# Editing a nanobody against a YdhG-like protein

The target was a YdhG-like domain-containing protein from unclassified Bacteroidota.

Target sequence: MLGKYNHVDEYMQHLPSWMQPVFNQVRMLLLTFPEVTEKIRYNTPFYDCNGKMMIYFTVFQKTKLVLGFCNGYLLTDDVGILLHNQKQKYIRHWEFMHGAFIQDELLVQYIQQAINVSIHLQQTKHERKTR

Starting nanobody, numbered sequentially: QVQLQESGGGLVQPGGSLRLSCAASGTGSSGLYMGWYRQAPGKERELVASIILPNDIDYAESVEGRFTISRDNVKNTLYLQMNSLKPEDTAMYYCRDESFNSWGQGTQVTVSS

A model of the two together, with the target as the first chain:
């Protein structure tokens, strides 16, 4: 059986040491939003919007810390920070490499967009299903 | 230290079905970012199907509509349901954990009369 993390703090402590301050900085910004709840899914930190998957962390090849946007295809990315893998239809990744600097204001803008998208999708599904 | 074990390969007639399984074990594996690849003799290894999160699934054009990737998070197992098999599907099939770049040893699928 896979070793399971009980809490996001345990997950963070198993990251490469250089990733830990970046992880904590992004995590703290996510948790400033009242719509956002933190939980472990797939042994990975997820940040749900009103109970629906929105944002997650992952690691790619132990060299990149990744912030994944579940509905990233719907975000406006004028800066070009979100990576588009040709084979990924919905998810977009913001990758952090060793030595990355983060502008908190830019990150907040993307998080706010993701929240807005998530709420919109939830409202349209709800309105369609209410008679 | 993710370990992957594939199973379910074998010999099948054209039009038949097989279900491949990939059991993941070890510490640090998330199962979040998984894929199936195949390599026929003399060819490069190619992506067959990948899954990230519940809704982002990608299939190679040659298998779309015939193959289905899925997973069971309780058993921590990745599946590839292969229907309407064709001789060109003959290959060694590999499971991959994309996050850790970990590969299984592969399971042989042979589609032949």
């Amino acid at each position: 059986m896979l070793g399971k993390y009980n809490h996001v703090d345990e997950y963070m402590q198993h990251l490469p040491s250089w990733m830990q301050p970046v992880f904590n900085q992004v995590r703290m910004l996510l948790l400033t939003f009242p719509e956002v709840t933190e939980k472990i899914r797939y042994n990975t930190p997820f940040y749900d919007c009103n109970g629906k998957m929105m944002i997650y962390f992952t690691v790619f090849q132990k060299t990149k810390l990744v912030l994944g946007f579940c509905n990233g295809y719907l975000l406006t990315d004028d800066v070009g920070i979100l990576l588009h893998n040709q084979k990924q239809k919905y998810i977009r990744h913001w990758e952090f490499m060793h030595g990355a600097f983060i502008q908190d204001e830019l990150l907040v803008q993307y998080i706010q967009q993701a929240i807005n998208v998530s709420i919109h999708l939830q409202q349209t599904k709800h309105e369609r299903k209410t008679r | 230290q993710v370990q992957l074990q594939e199973s379910g390969g074998g010999l099948v007639q054209p039009g038949g079905s097989l279900r491949l399984s990939c059991a993941a074990s070890g510490t640090g594996s998330s199962g979040l970012y998984m894929g199936w690849y195949r390599q026929a003799p003399g060819k490069e290894r190619e992506l067959v199907a990948s899954i990230i999160l519940p809704n982002d699934i990608d299939y190679a054009e040659s298998v779309e509509g015939r193959f289905t990737i899925s997973r069971d998070n309780v058993k921590n197992t990745l599946y590839l349901q292969m229907n309407s098999l064709k001789p060109e599907d003959t290959a060694m099939y590999y499971c991959r954990d994309e996050s850790f770049n970990s590969w299984g040893q592969g399971t042989q699928v042979t589609v032949s009369s």

All structures were computed rather than measured, and every statement about binding rests on a prediction of interface quality.

## 1. D56K+I57T+S99A

In the binder's CDR2, Asp56 hydrogen-bonded to the backbone of target Lys89, Tyr90 and Ile91, while Ile57 grazed target Lys89. In CDR3, Ser99 shared a backbone hydrogen bond with target Gln61. Replacing all three weakened the modelled interaction, and no reliable pose emerged. Reversing the charge at position 56 plausibly disrupted its hydrogen bonds, but the edits could not be separated.

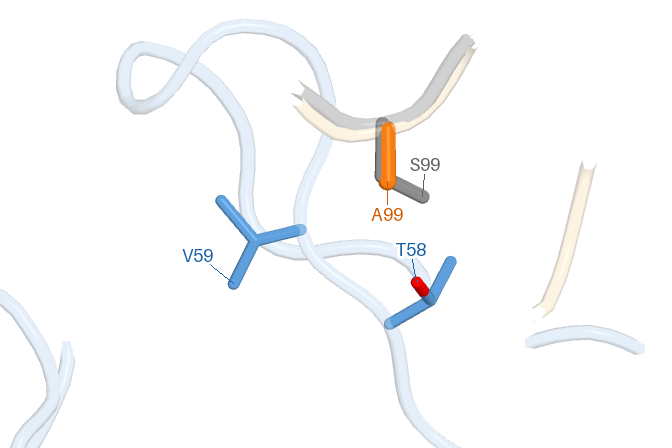
S99A overlaid on the earlier pose near target Thr58 and Val59, with the old side chain gray, the new one orange and target residues blue. The close-ups each come from a single predicted structure, whose polar contacts are dashed; the discussion ignores those that don't recur across predictions.

## 2. S99D

This edit put a negative charge on binder Ser99, the backbone partner of target Gln61. The mutant ranked lower than the starting design and could not be placed with confidence. A carboxylate may have been costly to desolvate so near the target.

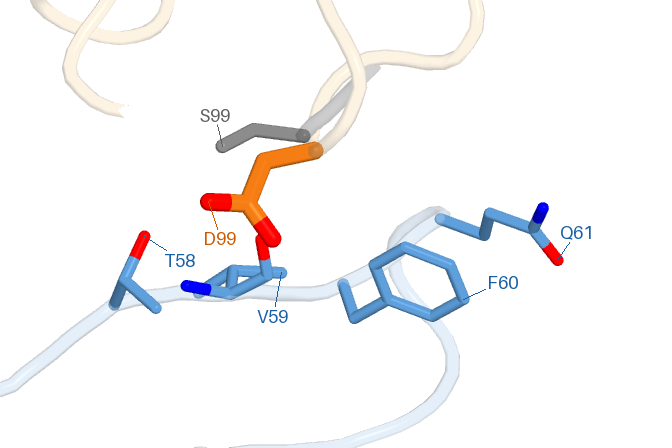
S99D overlaid on the earlier pose, with target Thr58, Val59, Phe60 and Gln61.

## 3. R96S

Arg96 in CDR3, which only brushed target Gln61, became serine. The ranking was essentially unchanged, and the edit was not kept. The arginine seemed to contribute little, although the mutant's pose was uncertain.

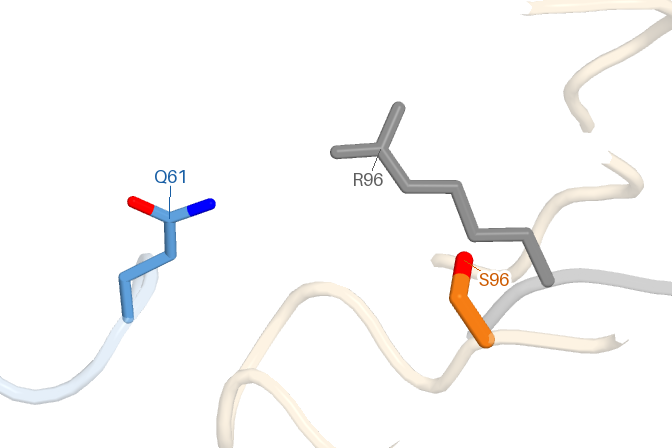
R96S beside target Gln61.

## 4. S30E+I52S+N55I

Ser30 in CDR1 lightly touched target Tyr42, Asn43 and Thr44. In CDR2, Ile52 rested against target Ile91, and Asn55 skimmed target Tyr90. The triple mutant came out behind in the prediction. Without a dependable pose, the loss could not be traced to any one edit.

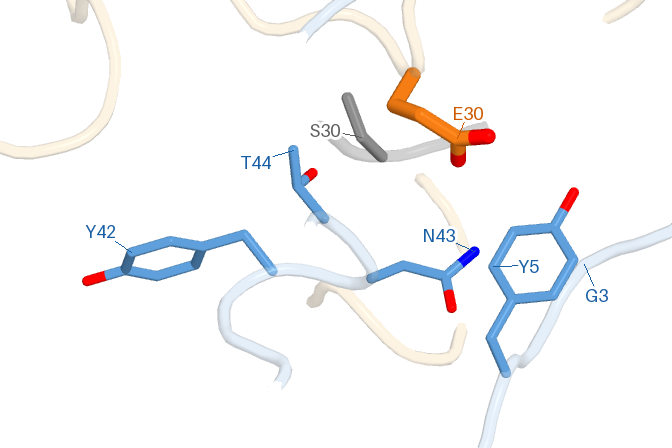
S30E with target Gly3, Tyr5, Tyr42, Asn43 and Thr44.

## 5. Y33P

Proline replaced CDR1 Tyr33, which lay against target Phe60 and hydrogen-bonded to target Gln88. The predicted effect was negative, leaving the starting sequence as the working design. The binding geometry was unresolved, but proline lacks the aromatic ring and hydroxyl and may also have distorted the backbone.

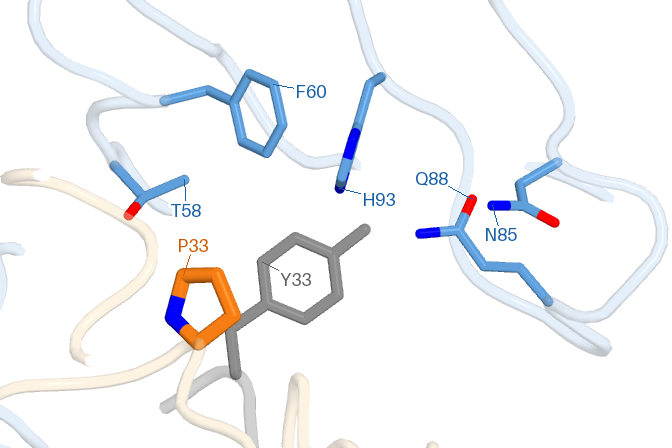
Y33P with target Thr58, Phe60, Asn85, Gln88 and His93.

## 6. N55I

Binder Asn55, in marginal contact with target Tyr90, was changed to isoleucine on its own. The modelled interaction became far stronger, and this mutant became the working design. Ile55 nestled against target Cys70, Tyr90 and Ile91, while binder Tyr33 gained a hydrogen bond to target Asn85. A branched hydrocarbon probably suited this nonpolar patch better than an amide. The loss in mutant 4 therefore appeared to involve S30E, I52S or both.

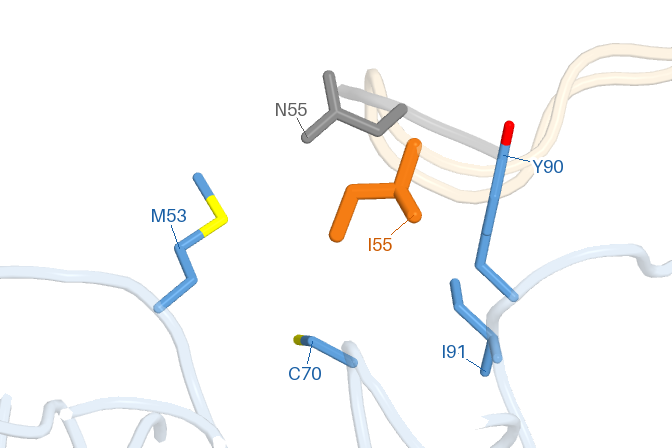
N55I with target Met53, Cys70, Tyr90 and Ile91.

## 7. L53G

This edit removed the side chain of CDR2 Leu53, which contacted target Tyr42, Phe46 and Tyr56. The mutant scored above the working design and replaced it. Gly53 hardly reached the target, but binder Tyr33 now met target Tyr56 and Thr58, exchanging its hydrogen bond to Asn85 for one to Tyr56. Binder Ile52 and Pro54 lost contact with target Ile91 and Tyr42, respectively. In this pose, the freed space may have let Tyr33 settle more favorably.

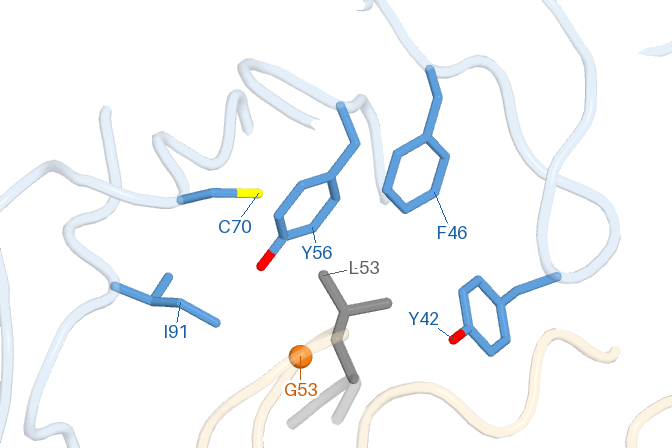
L53G with target Tyr42, Phe46, Tyr56, Cys70 and Ile91.

## 8. G28I+I52Y+F100Y

Gly28 in CDR1 lay loosely beside target Gly3, Tyr5 and Asn43. Binder Ile52 leaned on target Lys87 and Gln88, and CDR3 Phe100 grazed target Gln61. The mutant ranked about level with the working design and was not retained. Ile28 reached target Tyr5, while Tyr52 hydrogen-bonded to target Asn85 and added contact with His93. Binder Tyr100 stayed peripheral. The added contacts did not explain the flat result.

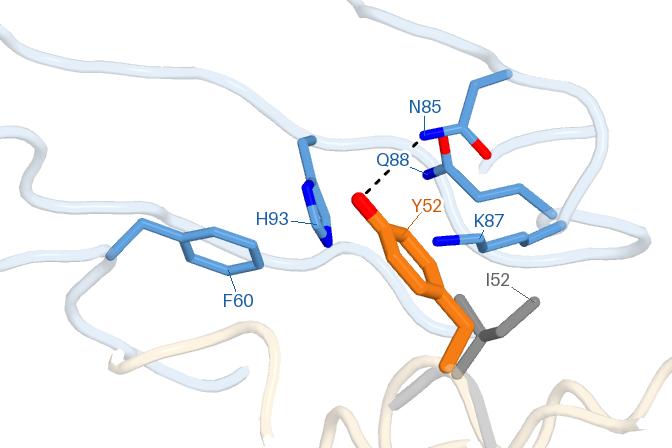
I52Y with target Phe60, Asn85, Lys87, Gln88 and His93.

## 9. L32S

Serine replaced CDR1 Leu32, which sat against target Tyr42, Phe46 and Tyr56. The mutant scored far below the working design. The pose moved, Ser32 hydrogen-bonded to target Thr58, and binder Tyr33 lost its contacts with target Tyr56 and Thr58. A small polar group apparently could not substitute for leucine on this aromatic surface.

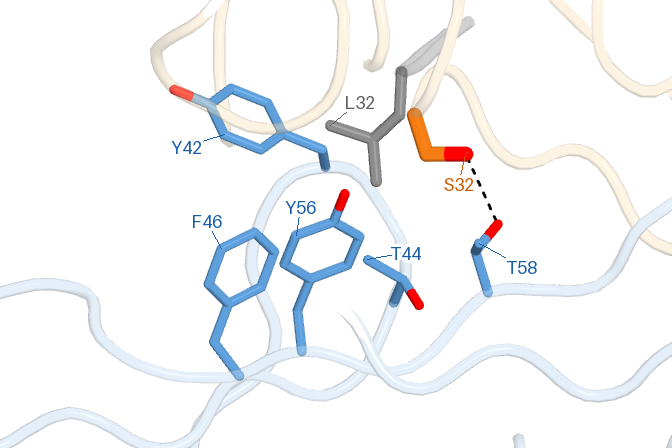
L32S with target Tyr42, Thr44, Phe46, Tyr56 and Thr58.

## 10. S29A+L32W+I55Y

Binder Ser29 made a backbone hydrogen bond to target Asn43, Leu32 covered the aromatic surface, and Ile55 occupied the patch around target Cys70. The predicted effect of changing all three was strongly negative. No trustworthy pose was obtained. Either large ring might have crowded the interface, though no edit was isolated.

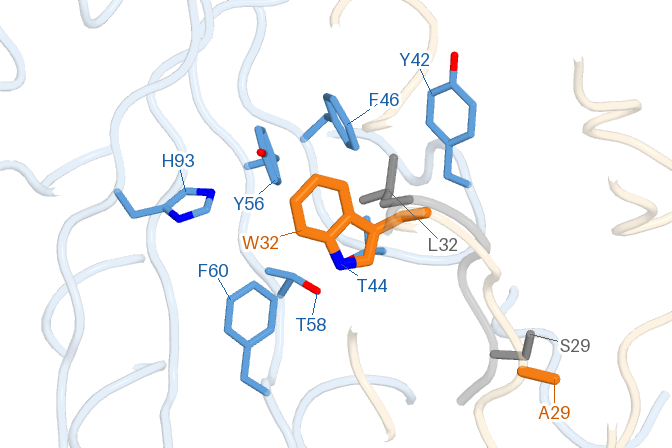
L32W and S29A overlaid on the earlier pose, with target residues including Tyr42, Phe46, Tyr56 and Phe60.

## 11. G28I+I52Y+G53L

This mutant enlarged binder Gly28, loosely near target Tyr5, and Ile52, against target Lys87 and Gln88. It also restored leucine at binder Gly53, which scarcely touched target Tyr56 and Ile91. It came out ahead in the prediction and became the working design.

In a shifted pose, Ile28 lay among target Tyr5, Tyr11, His14, Leu15 and Val59, and binder Ser29 hydrogen-bonded to target Tyr11. Tyr52 hydrogen-bonded to target Asn85, and Leu53 regained the aromatic surface as binder Leu32 moved from target Phe46 to Thr44. Covering another largely nonpolar patch probably helped. Mutant 8 shared G28I+I52Y without a gain but differed at positions 53 and 100, so the benefit seemed to depend on the combination.

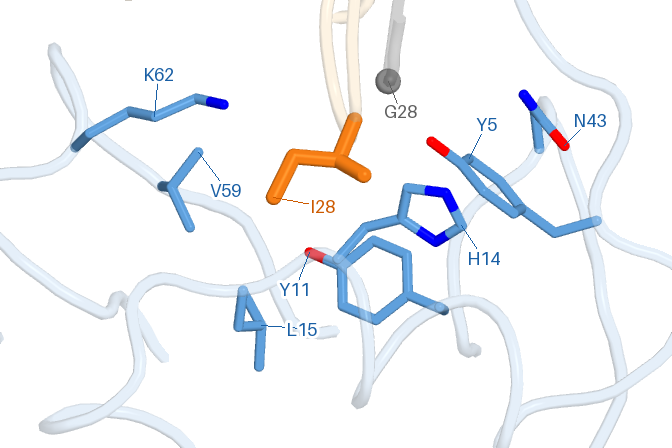
G28I with target residues including Tyr5, Tyr11, His14, Leu15 and Val59.

## 12. I55W

Tryptophan replaced binder Ile55, now surrounded by target Met53, Cys70, Tyr90 and Ile91. The modelled interaction became much weaker. Trp55 kept those partners except Ile91, and binder Tyr52 lost target Lys87, although binder Ile57 gained a backbone hydrogen bond to target Lys89. The broad indole probably fitted the site less well than a compact aliphatic group.

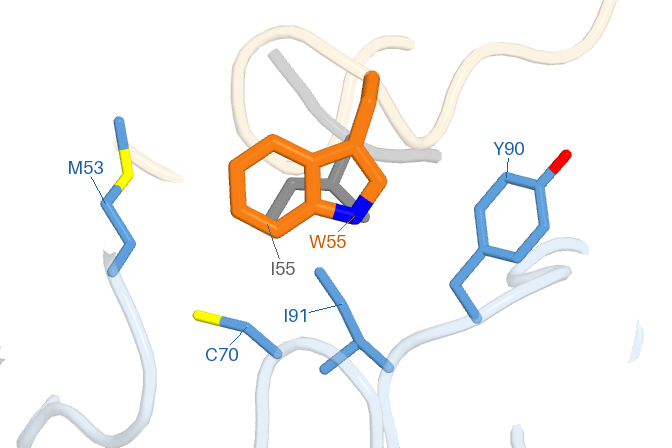
I55W with target Met53, Cys70, Tyr90 and Ile91.

## 13. D56Y

Binder Asp56, still hydrogen-bonded to the target backbone from Lys89 to Ile91, became tyrosine. The mutant ranked far lower and had no well-defined pose. A short carboxylate can accept hydrogen bonds from successive backbone amides, an arrangement that neither tyrosine nor the lysine of mutant 1 was likely to reproduce.

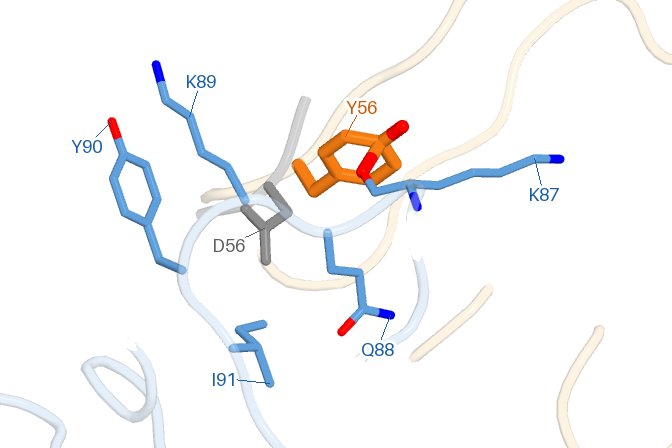
D56Y beside the target loop from Lys87 to Ile91.

## 14. Y33S

Serine replaced binder Tyr33, which contacted target Tyr56, Phe60 and His93 and hydrogen-bonded to the tyrosine and histidine. This mutant fell far behind in the prediction. Ser33 made no stable contact, and binder Tyr52 engaged target Tyr56 instead. Framework Tyr37 and Leu47 lost target Lys87. Serine kept a hydroxyl but presumably lacked the ring's reach and packing surface.

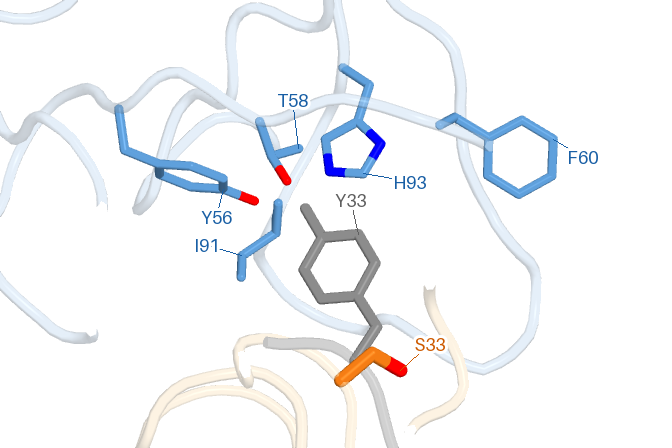
Y33S with target Tyr56, Thr58, Phe60, Ile91 and His93.

## 15. T27S

CDR1 Thr27, hydrogen-bonded to target Lys62, was trimmed to serine. The predicted effect was neutral, and threonine was kept. Ser27 only brushed target Leu2 and Lys62, and binder Phe100 lost target Val59, suggesting that the lost contacts mattered little.

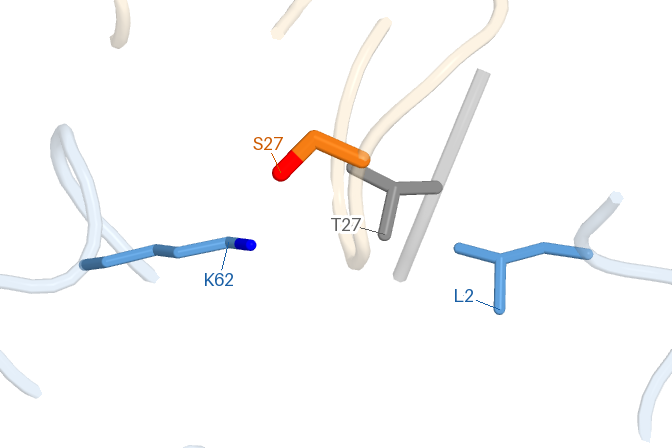
T27S with target Leu2 and Lys62.

## 16. L32P

Proline replaced binder Leu32, which rested on target Tyr42 and Thr44. The mutant scored below the working design. Pro32 made only glancing contact with target Tyr42 and Thr58. The pose changed, bringing CDR1 against target Leu2 and Lys4 and taking binder Ile28 away from target Tyr11, His14 and Leu15. Proline probably reshaped the loop as well as removing leucine's packing.

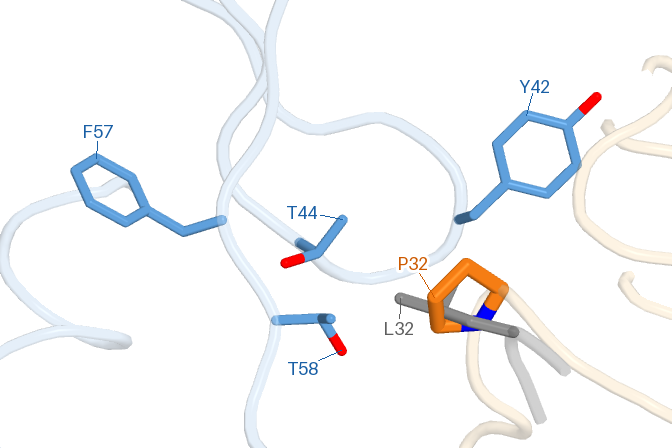
L32P with target Tyr42, Thr44, Phe57 and Thr58.

## Final design and target preferences

Mutant 11 was the best overall and ranked far higher than the start. Its net edits were G28I+I52Y+N55I, since L53G had been reversed.

Final sequence: QVQLQESGGGLVQPGGSLRLSCAASGTISSGLYMGWYRQAPGKERELVASIYLPIDIDYAESVEGRFTISRDNVKNTLYLQMNSLKPEDTAMYYCRDESFNSWGQGTQVTVSS

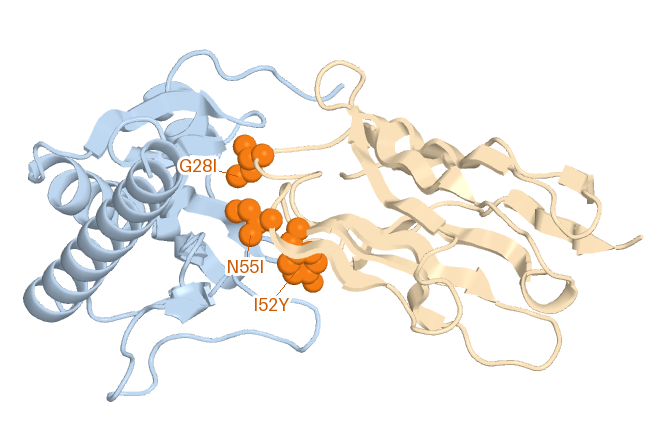
The final complex, with the target pale blue, the binder pale orange and side chains differing from the start as orange spheres.

In CDR2, the predictions favored a compact hydrophobic residue at binder position 55, against target Met53, Cys70, Tyr90 and Ile91, followed by Asp56 to hold the target's loop backbone. In CDR1, they favored aliphatic Leu32 beside target Tyr42, and Tyr33 for ring packing and hydrogen bonds to target Tyr56 and His93.

Other preferences depended on context. Nonpolar Ile28 and hydrogen-bonding Tyr52 on the binder were favored together with Leu53, whereas glycine at 53 was preferred before those edits. Binder positions 27 and, less certainly, 96 tolerated serine. The predictions argued against a bulky aromatic at 55, tyrosine at 56, serine or proline at 32 or 33, and aspartate at 99.